Biochemist: Which surface of the target does this nanobody cover? The target is the SUI1 domain of translation machinery-associated protein 22 from Scheffersomyces stipitis.

Target sequence: VLIKRIERNRRKHIISISGLEVFNIDMKKLAKTFASKFATGASVTKTADKKEEILVQGDVSDEAKEYIEKLL

Starting nanobody: QVQLQESGGGLVQPGGSLRLSCAASGFGYEYLYMSWVRQAPGEGREWVSSIYVDDDYAYYDDSVKGRFTIARDNVKNTLYLLMDSLKSDDTAVYYCTTRVRDYRTGRRFNVWGQGTQVTVSS

Computed backbone of the complex, before any changes:
Amino acid sequence: VLIKRIERNRRKHIISISGLEVFNIDMKKLAKTFASKFATGASVTKTADKKEEILVQGDVSDEAKEYIEKLL
Amino acid sequence: QVQLQESGGGLVQPGGSLRLSCAASGFGYEYLYMSWVRQAPGEGREWVSSIYVDDDYAYYDDSVKGRFTIARDNVKNTLYLLMDSLKSDDTAVYYCTTRVRDYRTGRRFNVWGQGTQVTVSS
Repeated sequence: VLIKRIERNRRKHIISISGLEVFNIDMKKLAKTFASKFATGASVTKTADKKEEILVQGDVSDEAKEYIEKLL
Repeated sequence: QVQLQESGGGLVQPGGSLRLSCAASGFGYEYLYMSWVRQAPGEGREWVSSIYVDDDYAYYDDSVKGRFTIARDNVKNTLYLLMDSLKSDDTAVYYCTTRVRDYRTGRRFNVWGQGTQVTVSS
């Protein structure tokens, strides 16, 4: 599982979460959970290599990592 | 302690408009982003829209794009949601929420208001 914090500009961060396919996790359900939990935008998208990732707006990487660790 | 107080909810007909307000108060915290989240009867909470406090960049769930506008007034520290072209499935309790950073500790967390009811019915 790879969690990246991407700075789009100086003050905007997007969290990319990938590598979840091997754990049989419903990616759309998890994105919806993050959107409600962090009160921000979260969606499932495809990366350049055609794998799926969750994008979450906001600097919430620590809480997202903690939640995922409890799922695994 | 950050406190959020929503207002402006009510009963409107389909196609109608409402403006929600959320007054934010509390010292010792940096506001990072502010959001609206809604919850319809029997459903989970659904994110609606957010705005970054530092540059007022706004973003929306696809279901409300083009109909809802999020805005803030930095002087009054007030968040707004302008809702146009309302539909019956917009009926929900609308919560104001914000992510803040405690200046003392650096801790980041979300604070929630108590909600205001919006009902779209003919």

Structural biologist: It covers the target's Ala39 to Gly41 loop and the preceding helix, flanked by a basic stretch, Arg10 to Lys12, and an acidic patch, Asp59 and Glu63. Numbering is sequential along each chain, with no antibody scheme. However plausible, these structures and binding effects are all computed, not measured.

Biochemist: Each trial mutates the reference, our best binder so far. Its Tyr52 touches target Lys12 and hydrogen-bonds to Gln57 and the Gly58 backbone; its Thr97 touches target Ala39. Is this binder improved by Tyr52 to Asn with Thr97 to Val?

Structural biologist: It appears so, slightly, and both enter the reference. Asn52 has no steady contact, while Val97 still meets target Ala39. The contacts don't explain the gain.

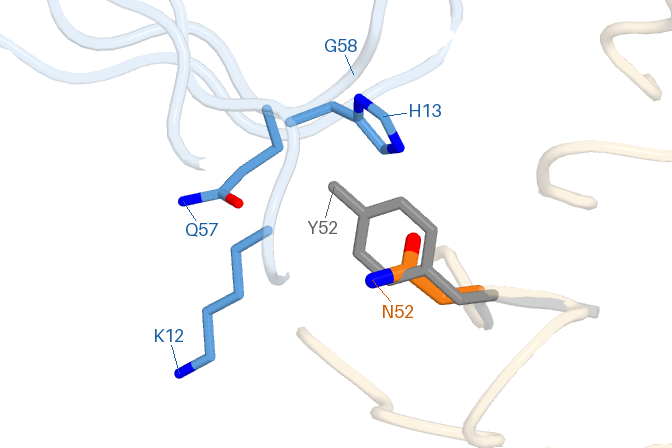
Tyr52 to Asn near target Lys12, Gln57 and Gly58, with the old side chain gray, the new one orange and target residues blue. These views use one predicted model apiece and draw its polar contacts as dashes; the text follows the consensus of the predictions, so the two can differ.

Biochemist: Binder Tyr33 hydrogen-bonds to target Phe38's backbone and touches Thr40 and Gly58. Binder Tyr59 hydrogen-bonds to target Thr40 and lies against Gly41 and Gln57. Would Tyr33 to Trp with Tyr59 to Leu make the binder better?

Structural biologist: Probably not; it looks worse. Trp33 bonds to target Ala39's backbone instead and adds Val60, while Leu59 keeps only Gln57. Losing the tyrosines' hydrogen bonds may be the cost.

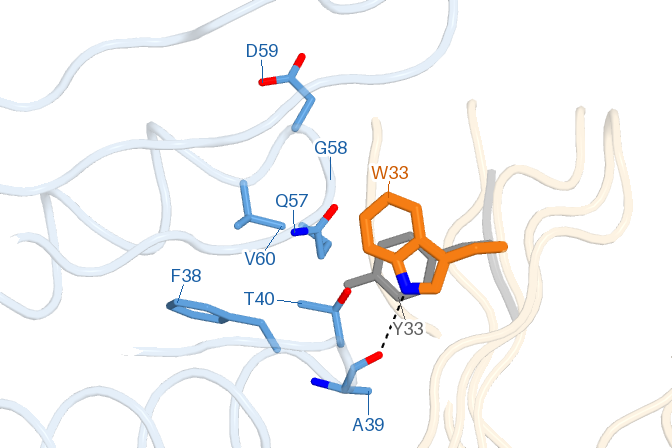
Tyr33 to Trp near target Phe38, Ala39, Thr40 and Val60.

Biochemist: Binder Arg108 forms a salt bridge with target Asp59. Give me a call on Arg108 to Tyr with Tyr59 to His, again replacing target Thr40's partner: keep, cut, or indifferent?

Structural biologist: Cut; predicted binding worsens. His59 retains only target Gln57, and Tyr108 merely grazes Glu63. Either the lost hydrogen bond or the lost charge pair could be responsible.

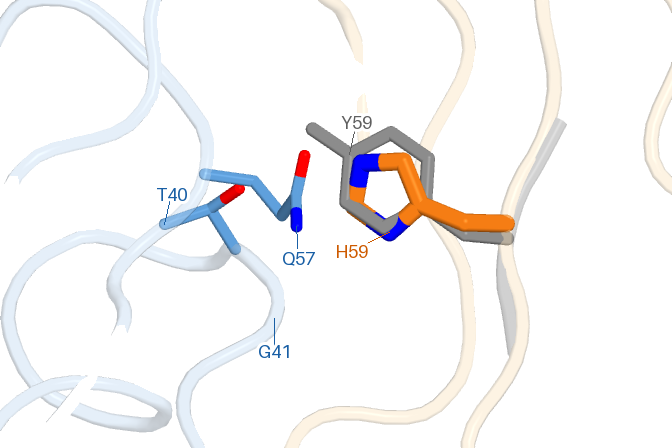
Tyr59 to His beside target Thr40, Gly41 and Gln57.

Biochemist: Binder Asn110 hydrogen-bonds to target Phe38's backbone. Is the binder improved by Asn110 to Leu, together with Arg108 to Tyr at the bridge to target Asp59?

Structural biologist: It appears not; modelled binding worsens. Leu110 rests on Phe38, but its side chain cannot hydrogen-bond, and the bridge disappears again. Nonpolar contact seems a poor exchange for those polar links.

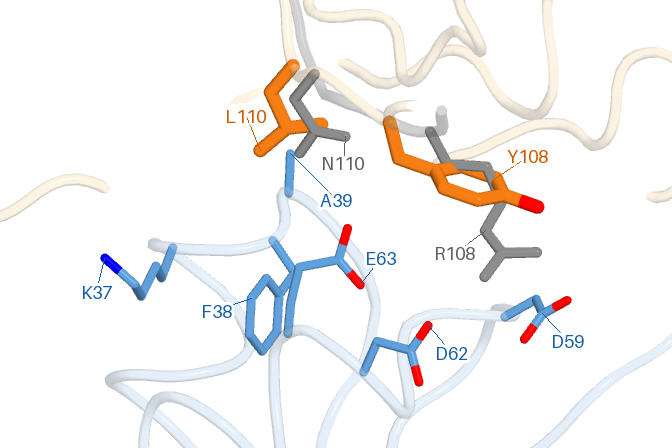
Asn110 to Leu and Arg108 to Tyr near target Phe38, Asp59 and Glu63.

Biochemist: Would Val97 to Phe, against target Ala39, and Arg108 to Ser, opposite target Asp59, make the binder better?

Structural biologist: Probably not; it looks worse. Phe97 still touches Ala39, but Ser108 finds no lasting partner, and binder Asn110 loses its hydrogen bond. Crowding by the ring, the missing charge, or both may matter.

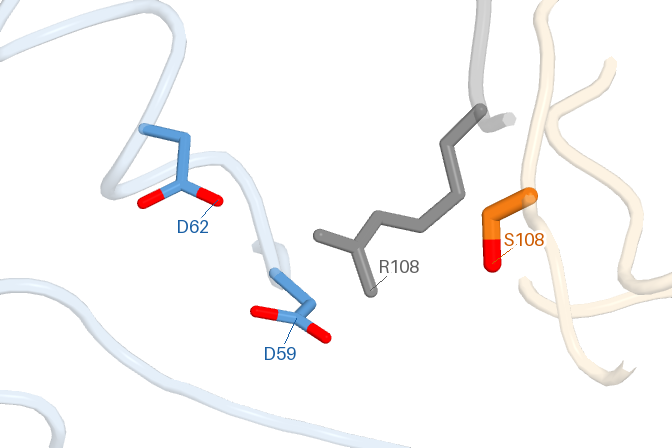
Arg108 to Ser beside target Asp59 and Asp62.

Biochemist: Binder Arg99 bridges to target Glu63, touches Val60 and bonds to Asp59's backbone. Your call on Arg99 to His with Asn110 to Ile, at target Phe38: keep, cut, or indifferent?

Structural biologist: Cut; predicted binding probably worsens. His99 manages only a hydrogen bond to Glu63, and Ile110 touches Phe38 without bonding. Both plausibly weaken polar anchoring.

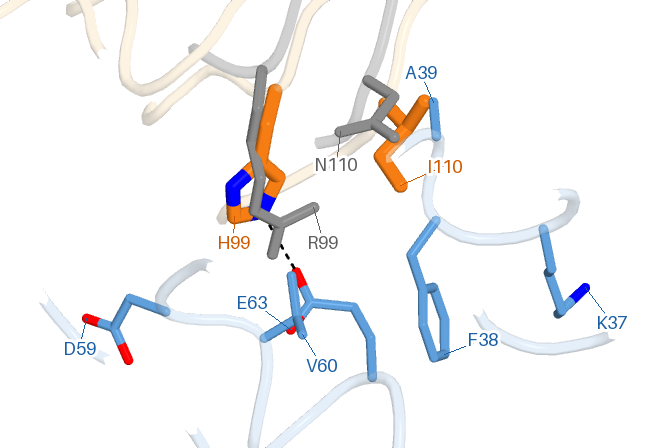
Arg99 to His and Asn110 to Ile near target Phe38, Val60 and Glu63.

Biochemist: In the reference, Tyr57 has no consistent contact, and Val97 meets target Ala39. Is the binder improved by Tyr57 to Ser with Val97 to Leu?

Structural biologist: It appears not; computed binding worsens greatly. Ser57 bonds to target Lys12 and Leu97 still meets Ala39, but binder Ser50 and Tyr59 lose their hydrogen bonds to target Ala39 and Thr40. Leucine's shape may unseat that loop, though neither mutation is isolated.

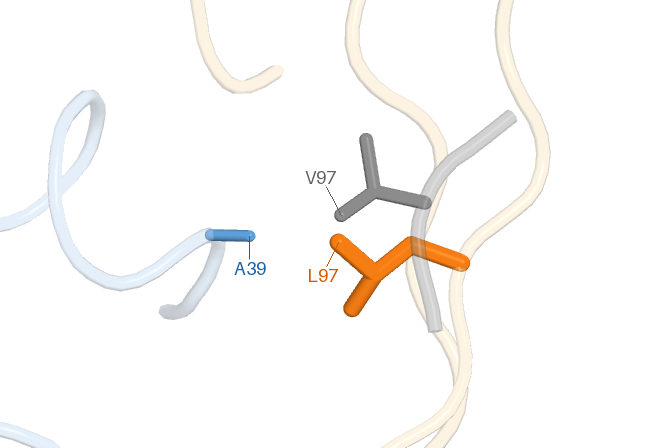
Val97 to Leu beside target Ala39.

Biochemist: Would Val97 to Thr, at target Ala39, and Arg108 to Lys, at target Asp59, make the binder better?

Structural biologist: Probably not; it looks unchanged, so the reference stays. Thr97 keeps the contact and Lys108 the salt bridge. Conserving shape at one site and charge at the other seems sufficient.

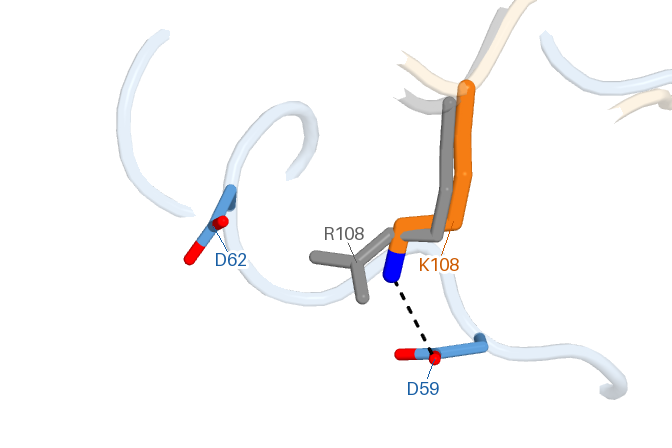
Arg108 to Lys near target Asp59 and Asp62.

Biochemist: Binder Arg99 and Arg108 pair with target Glu63 and Asp59. Give me a call on Arg99 to Leu with Arg108 to Tyr.

Structural biologist: Cut; predicted binding is far worse. The binder cannot be placed reliably, so there are no contacts to read. Removing both positive charges facing the acidic patch is a likely cause.

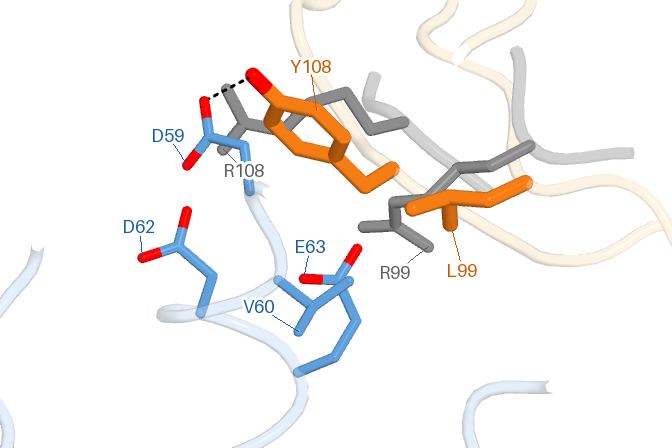
Arg99 to Leu and Arg108 to Tyr with target Asp59, Val60 and Glu63.

Biochemist: Binder Ser35 and Asn110 hydrogen-bond to the target backbone at Ala39 and Phe38, respectively. Is the binder improved by Ser35 to Val with Asn110 to Tyr?

Structural biologist: It appears not; expected binding falls sharply, and no trustworthy arrangement of the complex emerges. My inference is that this backbone needs small polar partners.

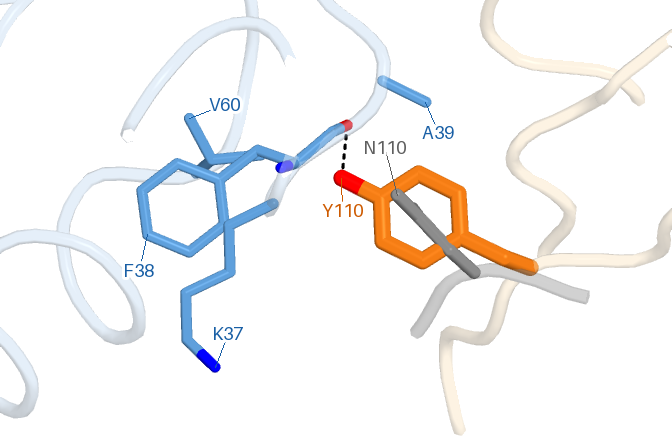
Asn110 to Tyr with target Lys37, Phe38 and Ala39.

Biochemist: Binder Leu32 has no stable contact, while Arg108 pairs with target Asp59. Would Leu32 to Tyr with Arg108 to Lys make the binder better?

Structural biologist: Probably, yes, and both join the reference. Tyr32 lies against target Arg11, binder Tyr31 and Asn52 gain hydrogen bonds to that residue, and binder Glu30 gains a bridge to target Arg10. Lys108 holds Asp59, though near the target's like-charged Arg5. The gain plausibly comes from engaging the basic stretch.

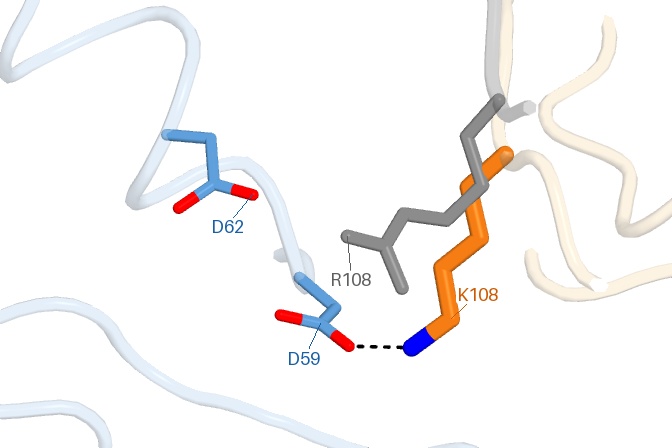
Arg108 to Lys beside target Asp59 and Asp62.

Biochemist: Keep, cut, or indifferent on Val97 to Met alone, at the contact with target Ala39?

Structural biologist: Cut; modelled binding worsens. Met97 still reaches Ala39, but binder Asn110 loses its bond to target Phe38, as in the Phe97 trial. A longer side chain here may disturb its neighbours.

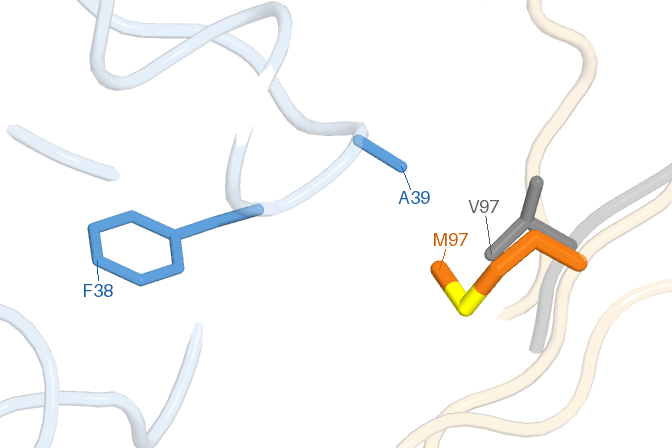
Val97 to Met near target Phe38 and Ala39.

Biochemist: Binder Tyr32 rests on target Arg11. Is the binder improved by reverting Tyr32 to Leu?

Structural biologist: It appears not; predicted binding worsens. Leu32 hardly reaches Arg11, and the links recently gained by binder Glu30, Tyr31 and Asn52 vanish. Since Lys108 remains, this credits the earlier gain to Tyr32, whose flat ring may steady the arginine for other partners.

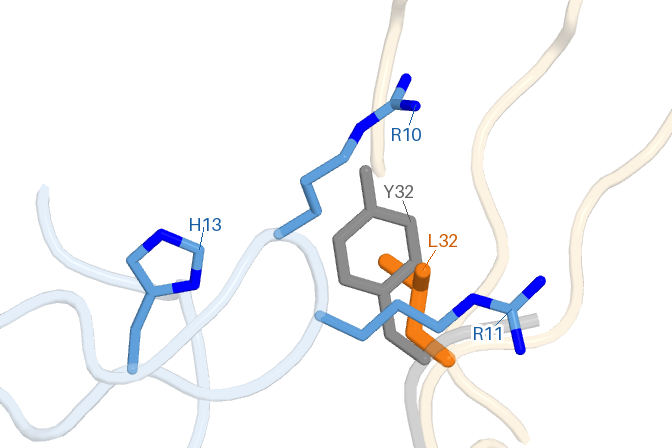
Tyr32 to Leu near target Arg10, Arg11 and His13.

Biochemist: Binder Glu30 forms salt bridges with target Arg10 and Arg11. Would Glu30 to Trp make the binder better?

Structural biologist: Probably not; it looks far worse. Trp30 touches Arg11, but both bridges go, along with the hydrogen bonds from binder Tyr31 and Asn52. A ring apparently cannot substitute for negative charge here.

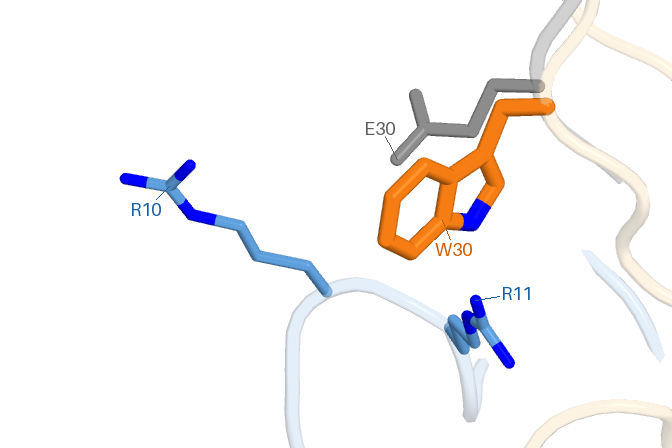
Glu30 to Trp beside target Arg10 and Arg11.

Biochemist: Give me a call on Val97 to Thr, at target Ala39, with Arg99 to Tyr, at target Asp59, Val60 and Glu63.

Structural biologist: Cut; computed binding is much worse. Thr97 and Tyr99 reach the same residues, but the Glu63 salt bridge is gone, and binder Glu30 loses its bridges too. Threonine seemed tolerated earlier, so I suspect the loss of Arg99's charge.

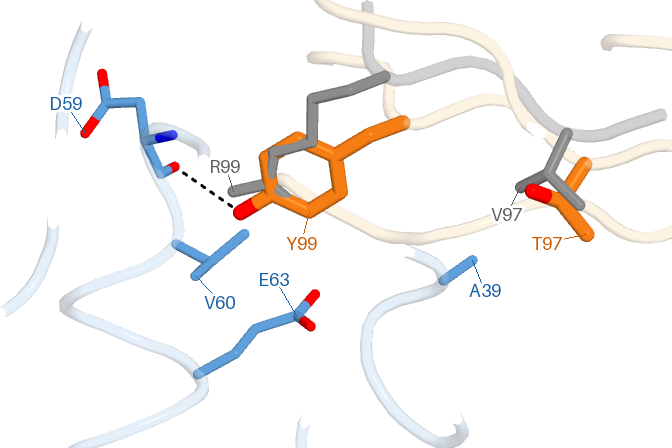
Arg99 to Tyr and Val97 to Thr near target Ala39, Val60 and Glu63.

Biochemist: Is the binder improved by Val97 to Ile, again facing target Ala39?

Structural biologist: It appears not; predicted binding is about the same, and valine stays. Ile97 preserves the contact. Like valine and threonine, isoleucine branches at the beta carbon, a shape this site seems to accept.

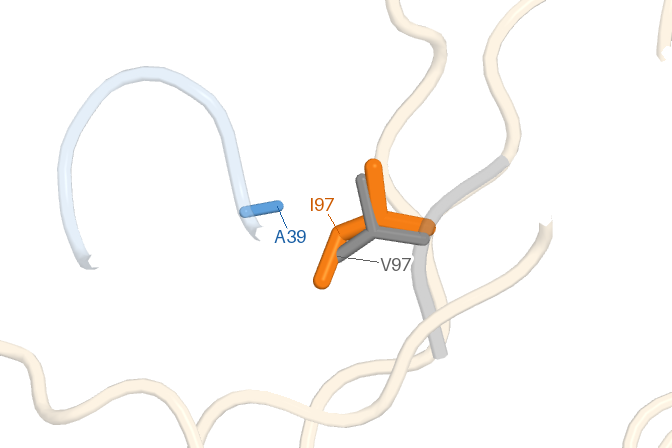
Val97 to Ile beside target Ala39.

Biochemist: Binder Tyr59 engages target Thr40, Gly41 and Gln57, and binder Lys108 pairs with target Asp59. Would Tyr59 to Glu with Lys108 to Gly make the binder better?

Structural biologist: Probably not; it looks far worse. Glu59 retains only Gln57, Gly108 just brushes target Glu63, and binder Glu30 loses its bridges. Losses across all three patches probably add up.

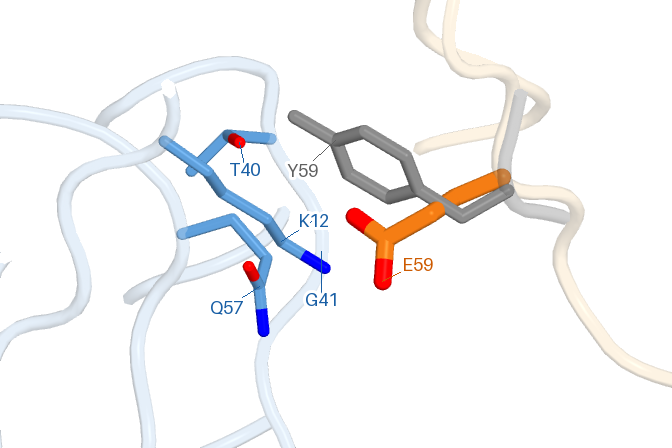
Tyr59 to Glu near target Thr40, Gly41 and Gln57.

Biochemist: Binder Asp54 lies against target Arg11 in a salt bridge. Your call on Asp54 to Glu: keep, cut, or indifferent?

Structural biologist: Keep; predicted binding improves slightly, making this the reference. Glu54 retains the bridge and also touches target Asn9. The extra methylene probably adds useful reach.

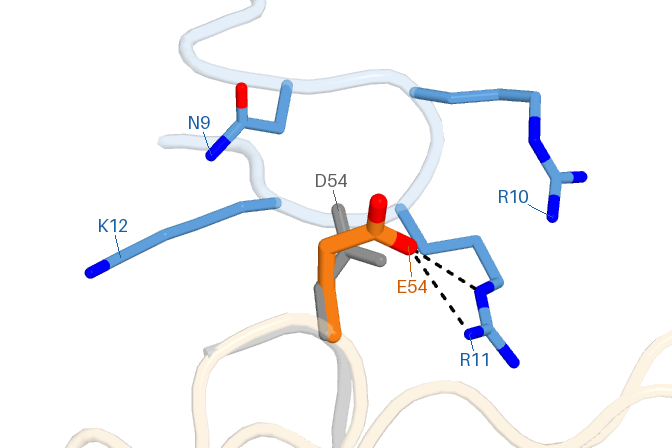
Asp54 to Glu near target Asn9 and Arg11.

Biochemist: Binder Glu30 spans target Arg10 and Arg11. Is the binder improved by Glu30 to Asp?

Structural biologist: It appears not; modelled binding worsens slightly. Asp30 bridges only to Arg10, and binder Glu54 and Asp61 lose target Asn9 and Lys32, respectively. The shorter acid seems unable to serve both arginines.

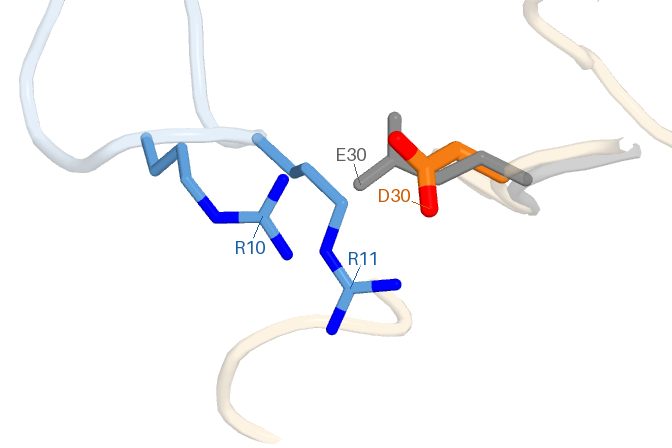
Glu30 to Asp beside target Arg10 and Arg11.

Biochemist: Which design is best overall?

Structural biologist: The one carrying Leu32 to Tyr, Tyr52 to Asn, Asp54 to Glu, Thr97 to Val and Arg108 to Lys. It is predicted to bind far better than the start, with a confidently modelled interface.

Final sequence: QVQLQESGGGLVQPGGSLRLSCAASGFGYEYYYMSWVRQAPGEGREWVSSINVEDDYAYYDDSVKGRFTIARDNVKNTLYLLMDSLKSDDTAVYYCVTRVRDYRTGRKFNVWGQGTQVTVSS

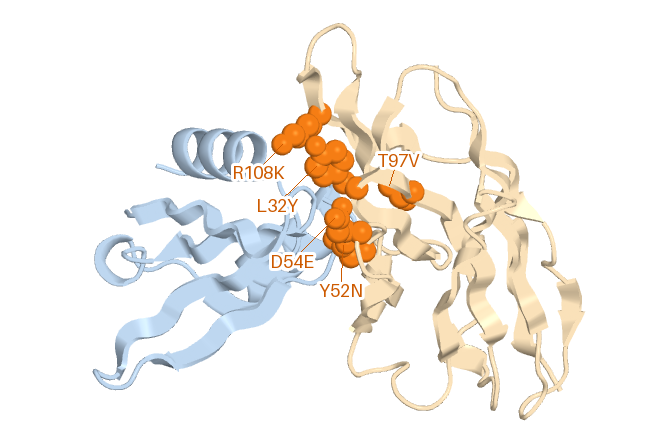
The whole final complex, with the target pale blue, the binder pale orange and side chains that differ from the start as orange spheres.

Biochemist: So what does this target want from a binder?

Structural biologist: At the target's basic stretch, the predictions favor long acidic side chains at binder positions 30 and 54, with Tyr32 against target Arg11. Single mutations support each choice. At the acidic patch, they favor positive charges: binder Arg99 for target Glu63, and lysine or arginine at 108 for target Asp59.

Around the target's Ala39 loop, they favor a compact, beta-branched residue at binder position 97 and keeping the hydrogen bonds from binder Tyr33, Ser35, Tyr59 and Asn110. The evidence for those bonds and for the positive charges comes from paired mutations, so individual shares are uncertain. Binder Val37, Trp47 and Ser50 also hold this loop but are never varied.

The predictions argue against neutralizing the charge pairs, shortening Glu30, putting methionine or probably leucine or phenylalanine at 97, and trading hydrogen bonds to the target's backbone for hydrophobic bulk.